Client: The target is a DUF4145 domain-containing protein, with this sequence: MDDLQQGLAATEDEPHFLDDPDVSQAFATMLQEFARESDRGAVLIAADIVAAHLEIVIRELAPSEFGAKRLKEMLNYPGMISSLAARNDVALMAGFISPIAYHSINTLRGLRNNAAHSQGGFRLKDNLELLRKISDLGPGTTVNVNRFAIDAVVTPYFDSLLNKGLEMERETGRNLFPDRATILATLKEHPDTMGALEEQALRTELAFAVWLLLGSIAHKRKSLVVSRAP

The starting design is an 87-residue minibinder: MSLREKSVALAVAVAKQNGFSEEEAAELEKEAEEELEAAGDEDNDLPSIMRRIQRVIRRVSRREGKSYTTYFKVVAIFYYLAYFFLA

Structure prediction before any mutation:
Amino acid sequence: MDDLQQGLAATEDEPHFLDDPDVSQAFATMLQEFARESDRGAVLIAADIVAAHLEIVIRELAPSEFGAKRLKEMLNYPGMISSLAARNDVALMAGFISPIAYHSINTLRGLRNNAAHSQGGFRLKDNLELLRKISDLGPGTTVNVNRFAIDAVVTPYFDSLLNKGLEMERETGRNLFPDRATILATLKEHPDTMGALEEQALRTELAFAVWLLLGSIAHKRKSLVVSRAP
Amino acid sequence: MSLREKSVALAVAVAKQNGFSEEEAAELEKEAEEELEAAGDEDNDLPSIMRRIQRVIRRVSRREGKSYTTYFKVVAIFYYLAYFFLA
């Protein structure tokens, strides 16, 4: 048992199970919804997705002494572990999730509370510290998640404009978008467009962070299932 | 091009742009095609195709000694672009 447990603990520093079907489906849902959602809506969806995954964890790992009916009553409103907060606390206490995952989820709860209680417009750009704490799931993850979201959103937009510039040049002899520096200068003169691009990148960053978080949770869950099998 | 072919081509292009050599990208392409062919007529929806390609990216990344950072970046960008261009 100790050797097996130590082997499983050593693998917790390895890549997460991002290819788990439930994790991949959650990521796909976020990418589809976040393209059309406000920052507030994206945060609320992200929190709901994480709560649903904690339910999966609890259902799979809870002691067999609980019947399925009793677990359902506990997990569904107004049951004892129906909220994200209660699920997070119970999952940590039971050893179902790591302290790193617990803190990331607790930070997401804080961000969701800000989204729910904001009187004006809720914006991720006004909550960057919380956003980056959610993705603080290992060495360099915060910086990498931010950078990857920018590359996913911003780079194709620049490439599209470079292409349009070449088409314009072919048709009229003029190119308004000859290089990236010109595009950037143009975007600075159009703050609504720049702002929309920034917002999309931040929502994508949230999706990437939650995807990594769910992968971490799935990895530990699967390790615990193996160690508990007869 | 079929959805499978488009998805493999996208994954290969993303990998080449983000730290895979031409040889590694060719291995990715071959193994992704084999993985999808082995599935037969099952798992032809985009999410299923993407999960299978992701497993191949993970396998090739581990075999070729790619960092977790490289693996995550390729998969993240592949998923994002697939849902915007292929869905």

How does it sit on the target?

Consultant: None of these binders has been made or tested, so all structures and outcomes are predictions. The binder's helix 3 brings R51, Q54, R55 and R58 against the target's L18 to S24 stretch. Helix 4 supplies a largely hydrophobic face, from T69 to Y83, covering target residues that include F27, F148, F208 and W211. This design is the current lead, and each substitution is compared with whichever design leads at the time.

Client: Can you tell me whether A76->P, in helix 4, damages the interface?

Consultant: Yes, predicted binding suffers greatly. The binder's A76 rests against target F208, whereas the proline design has no reliable placement on the target. Proline lacks the backbone hydrogen that a helix needs, so it probably distorts this part of the binding face.

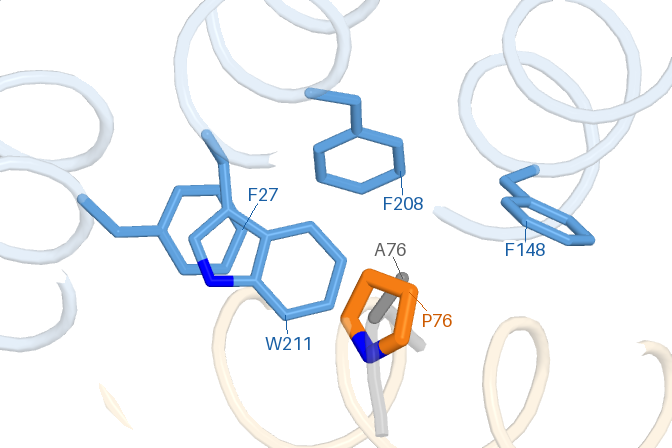
A76->P near target F27, F148, F208 and W211, with the old side chain gray, the new one orange and target residues blue. Throughout, dashed lines are the polar contacts of just the one model drawn; some don't hold up in repeat predictions, and the text doesn't count them.

Client: Suppose V75->F were present, one position earlier. Would this be a poorer binder?

Consultant: Yes, a far poorer one is predicted. The binder's V75 lies against target W211, and with phenylalanine no dependable complex emerges. The ring may be too large for the space beside the tryptophan.

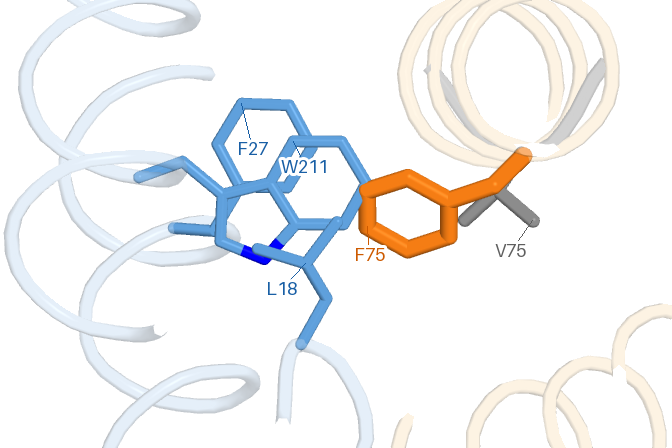
V75->F laid onto the earlier design's pose, with target L18, F27 and W211.

Client: Rate Q54->E, in helix 3: helps, hurts, or neutral?

Consultant: It hurts predicted binding badly. The binder's Q54 hydrogen-bonds to the target's L18 backbone and S24, and touches its D19. The glutamate design cannot be placed with confidence. Glutamate lacks the amide's hydrogen-bond donor and would bring negative charge beside D19, either of which could be responsible.

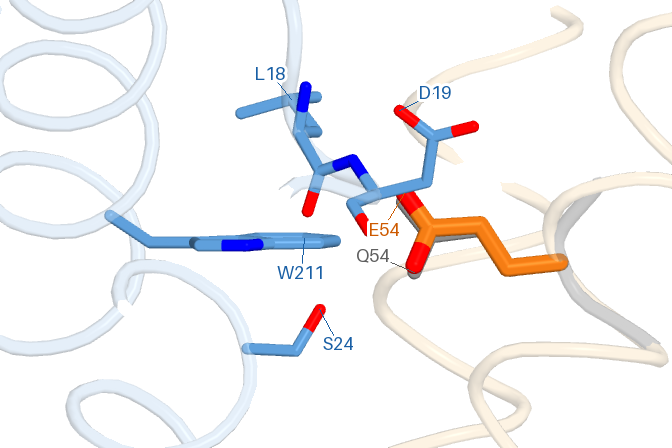
Q54->E laid onto the earlier design's pose, with target L18, D19, S24 and W211.

Client: Does Y68->D, in helix 4, damage the interface?

Consultant: No, it is predicted to benefit binding, and this design becomes the current lead. The tyrosine only grazes target H16, L18 and L212, and the aspartate likewise just brushes target Q5, L8 and H16. Elsewhere, binder A76 gains contact with target W211. Shedding a bulky, little-used ring may let the helix settle better.

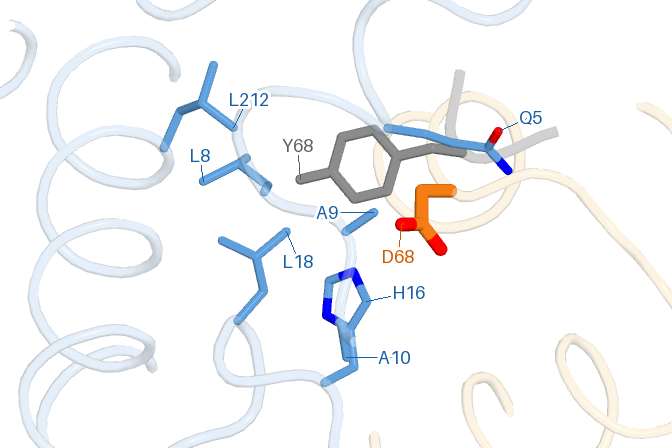
Y68->D among target Q5, L8, H16, L18 and L212.

Client: With D68 carried forward, suppose T69->V were added next door. Would the binder be poorer?

Consultant: Yes, it is expected to be poorer. Both side chains lie against target F148. Binder R58 gains a hydrogen bond to the target's E14 backbone, while binder R51 loses contact with target S24. Valine is close to threonine in shape, which suggests that the hydroxyl matters.

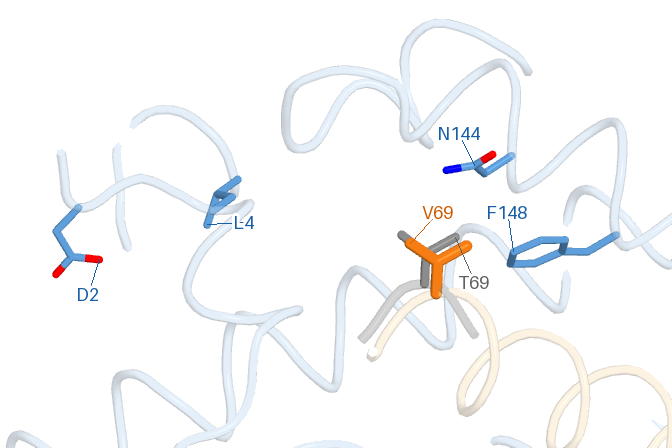
T69->V beside target N144 and F148.

Client: How do you rate L81->F, farther along helix 4?

Consultant: It hurts modelled binding. Either residue meets target P156, so the larger ring finds no new partner. Binder R58 gains a bond to the target's E14 backbone, and binder Q54 loses its packing against target D19. These small shifts do not clearly explain the decline.

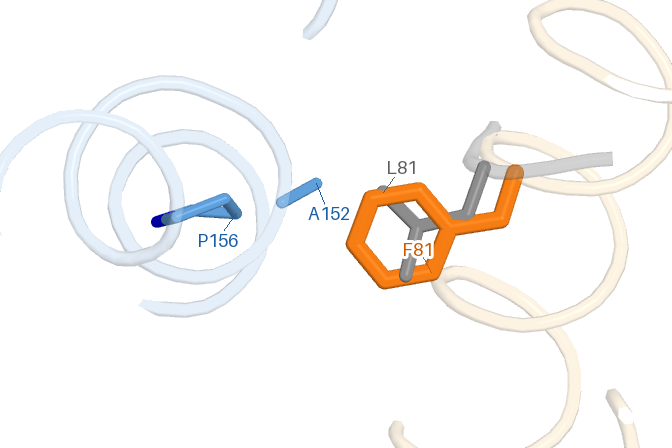
L81->F beside target A152 and P156.

Client: Would T69->G damage the interface?

Consultant: Yes, binding is predicted to suffer. Threonine sits against target F148, while glycine hardly reaches it. Removing the side chain gives up contact, and glycine's flexibility may also loosen helix 4.

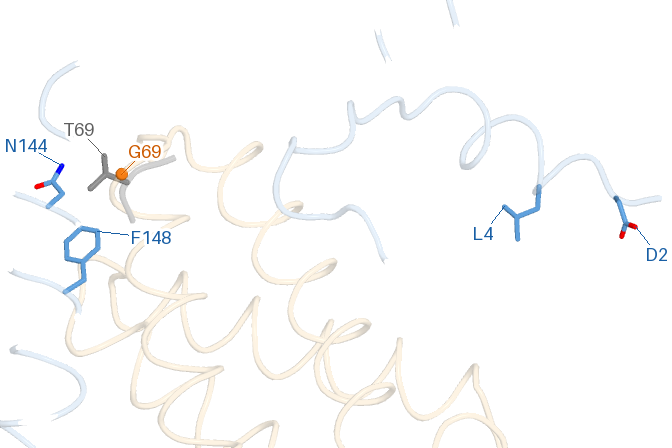
T69->G with target D2, L4, N144 and F148.

Client: Suppose it were T69->I instead. Would that make a poorer binder?

Consultant: Yes, a poorer one, as computed. Despite its size, isoleucine only skims target N144 and F148, losing threonine's firmer contact with the ring. Valine, glycine and isoleucine all lack the hydroxyl, so a small polar residue may suit this spot, although no hydrogen bond to the target confirms that.

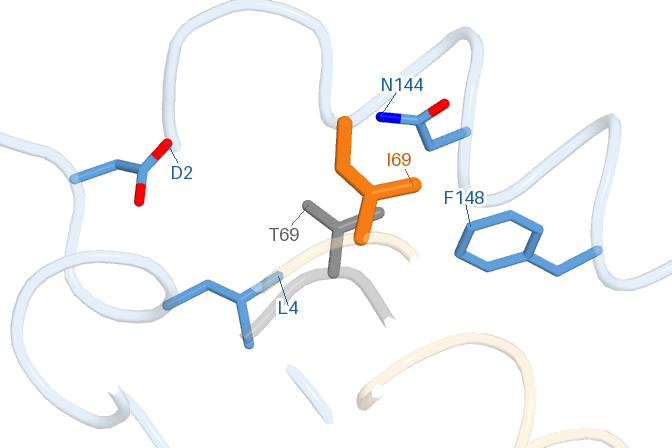
T69->I with target D2, L4, N144 and F148.

Client: Rate A76->Y: helps, hurts, or neutral?

Consultant: It hurts severely in the prediction. In the current lead, binder A76 nestles against target F208 and W211. The tyrosine design yields no trustworthy bound arrangement, probably because a space that suits a methyl group cannot take a ring.

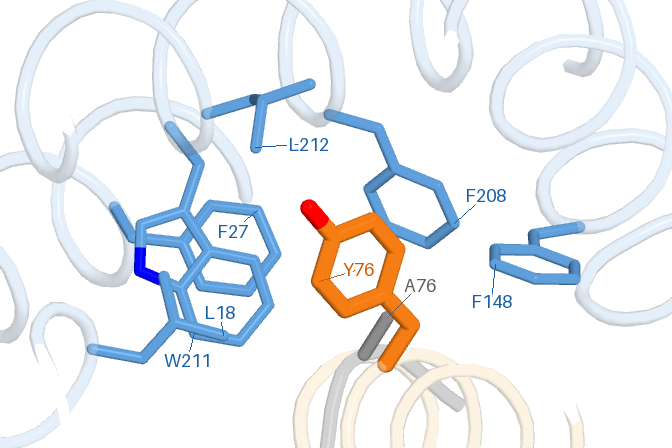
A76->Y among target F148, F208, W211 and L212.

Client: Can you tell me whether Q54->I harms the interface?

Consultant: Yes, predicted binding falls sharply. Glutamine's hydrogen bonds to the target's L18 backbone and S24 disappear, and isoleucine scarcely meets target D19. Binder R51 also loses target S24, and binder K73 comes near the like-charged target R147. New hydrogen bonds, from binder R58 to the target's E14 backbone and binder Y79 to target S24, do not compensate. Both substitutions at this position point to a need for the amide.

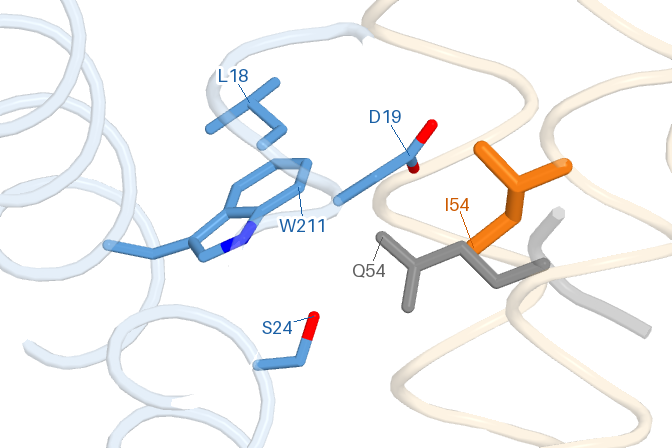
Q54->I near target L18, D19 and S24.

Client: Suppose helix 4 carried K73->L. Would the binder be poorer?

Consultant: Yes, it is predicted to be much poorer. Binder K73 lies along target F148 and forms a salt bridge with target D151. The leucine design has no convincing docked position. Leucine offers hydrocarbon but no charge, so the missing salt bridge is a plausible cause.

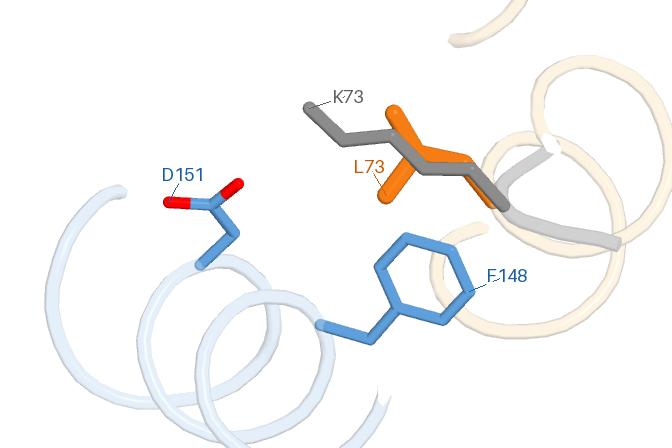
K73->L beside target F148 and D151.

Client: Does A76->M help, hurt, or make no difference?

Consultant: It hurts computed binding heavily. Methionine keeps alanine's contacts with target F208 and W211 and adds target F148 and L212, while binder R58 bonds to the target's E14 backbone. More contact need not mean a better fit, and the longer side chain may crowd a tight junction.

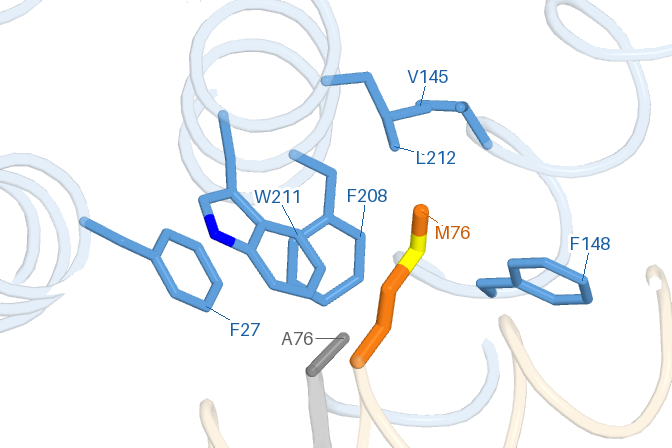
A76->M among target F148, F208, W211 and L212.

Client: Does K73->F damage the interface?

Consultant: Yes, binding is expected to suffer greatly. A ring might in principle stack with target F148, but it cannot replace lysine's salt bridge to target D151. This design's position on the target is too uncertain to show new contacts, so blaming the lost charge remains an inference.

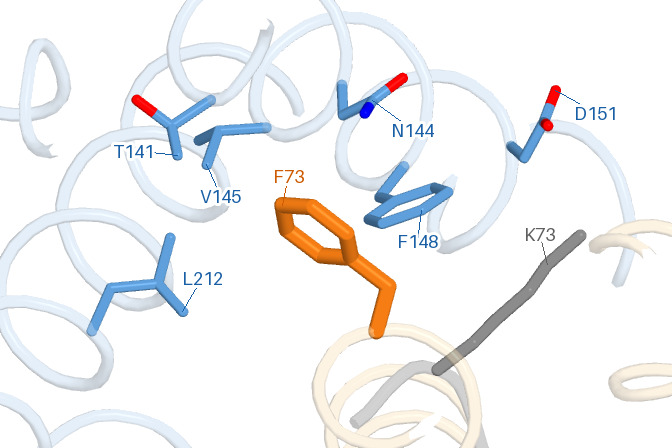
K73->F near target N144, V145, F148 and D151.

Client: Suppose P47->L were present in helix 3. Would this become a poorer binder?

Consultant: No, a far better one is predicted, and it becomes the current lead. Proline has no consistent contact with the target, whereas leucine reaches S24, Q25 and A28 on a target helix. Binder R51 also gains a hydrogen bond to the target's D19 backbone, and binder I77 meets target D151. Leucine seems to extend the interface over unused surface.

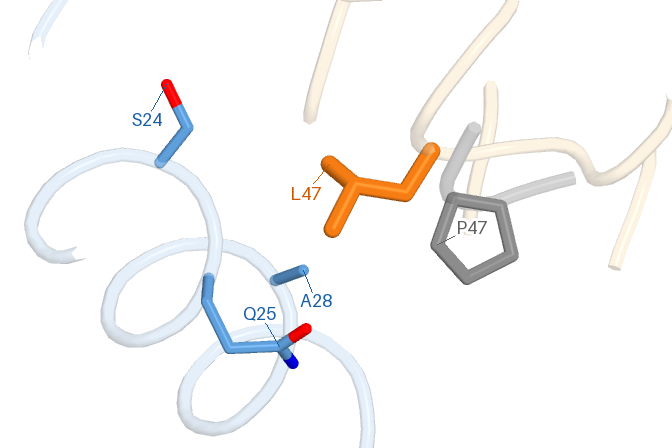
P47->L beside target S24, Q25 and A28.

Client: With L47 and D68 in place, rate Y79->F in helix 4.

Consultant: It hurts predicted binding a great deal. Both rings lie against target F27, so the contacts do not explain the loss. Only the hydroxyl is removed, which suggests it has a role, though it shows no hydrogen bond to the target in the current lead.

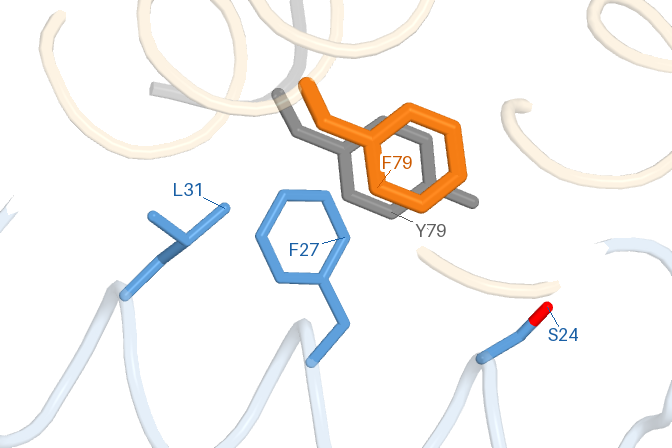
Y79->F near target S24, F27 and L31.

Client: Would F72->I, also in helix 4, damage the interface?

Consultant: No, modelled binding benefits, and this is now the current lead. Phenylalanine contacts target L18, F148 and L212. Isoleucine keeps the first two and trades L212 for target H16 and W211. Hydrogen bonds also appear from binder R62, D68 and Y71 to the target's E14 backbone, H16 and D19, respectively. The smaller side chain may let that target loop draw closer.

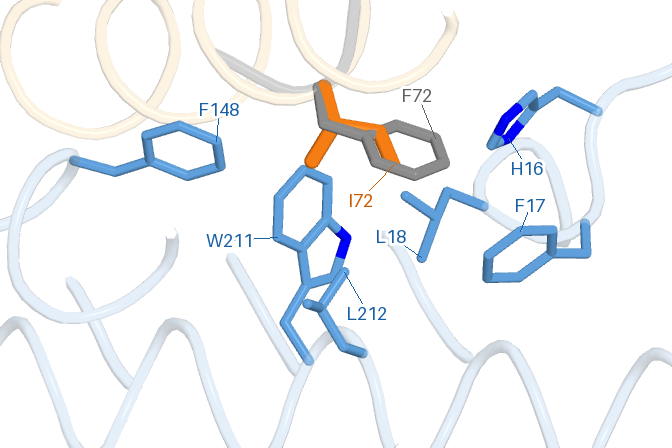
F72->I among target H16, L18, F148, W211 and L212.

Client: Suppose A76->M were added now that I72 is present. Would the binder be poorer?

Consultant: Yes, far poorer by prediction. Methionine again adds target F148 and L212 to alanine's contacts, and binder Y79 gains target W211. However, binder L47 loses target S24, binder I72 loses target W211, and binder R51 loses its bond to the target's D19 backbone. Binder K73 also nears the positive target R147. The extra bulk appears to shift the surrounding interface.

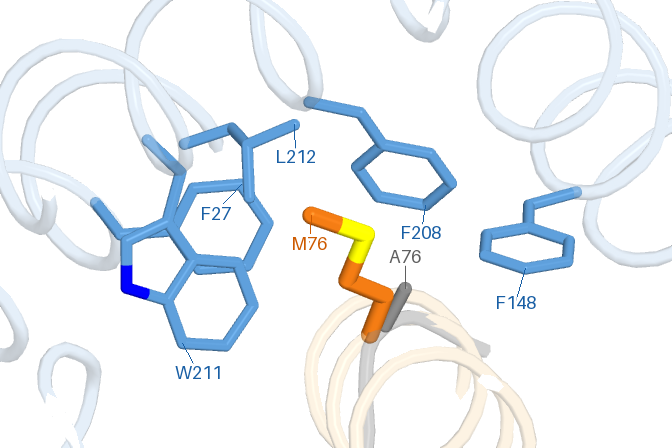
A76->M with target F27, F148, F208, W211 and L212.

Client: Rate K73->S: helps, hurts, or neutral?

Consultant: It hurts, with a large predicted loss. Serine still meets target F148, but lysine's packing and salt bridge with target D151 are gone, as is the hydrogen bond from binder Y71 to target D19. Together with leucine and phenylalanine, this suggests that the position needs its positive charge.

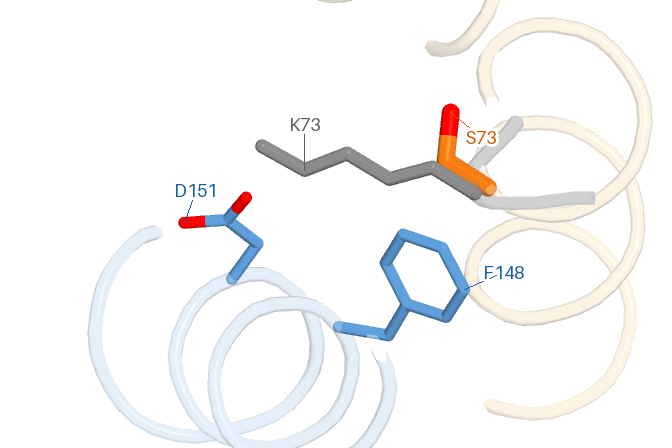
K73->S beside target F148 and D151.

Client: Which design is best overall?

Consultant: The one carrying P47->L + Y68->D + F72->I. It has a confidently modelled interface and is predicted to bind far better than the start. Its sequence is: MSLREKSVALAVAVAKQNGFSEEEAAELEKEAEEELEAAGDEDNDLLSIMRRIQRVIRRVSRREGKSDTTYIKVVAIFYYLAYFFLA

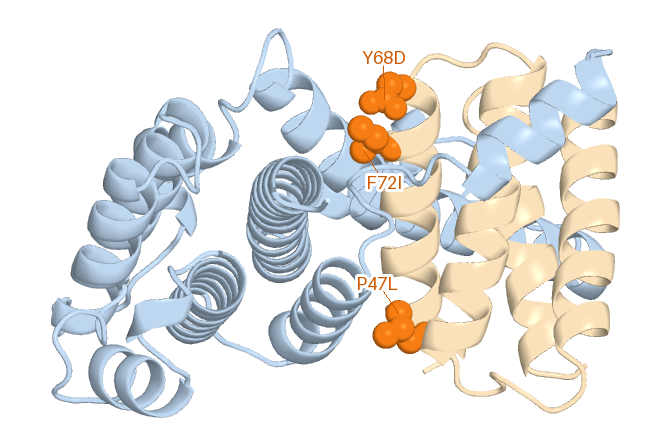
The whole final complex, with the target pale blue, the binder pale orange and the side chains that differ from the start as orange spheres.

Client: What does this target want from a binder?

Consultant: The predictions favor a closely fitted hydrophobic face on helix 4. Binder I72, V75 and A76 gather around target W211, with isoleucine preferred to phenylalanine at 72, a compact valine at 75 and a tiny alanine at 76. Binder Y79 meets target F27 and does best with its hydroxyl, while binder L81 suits target P156. Binder I77, Y80 and Y83 extend this face, though no substitution probes them. On helix 3, a leucine at 47 covers the target's S24, Q25 and A28.

Around that face, the predictions favor specific polar partners. Binder K73 pairs with target D151, and threonine is the preferred residue at binder position 69, beside target F148. The target's E14 to D19 loop is held by the binder's Q54 amide, together with R51, R58, R62, D68 and Y71.

They disfavor proline or extra bulk at binder position 76, phenylalanine at 75, 79 or 81, an uncharged residue at 73, and loss of the amide at 54 or the hydroxyl at 69.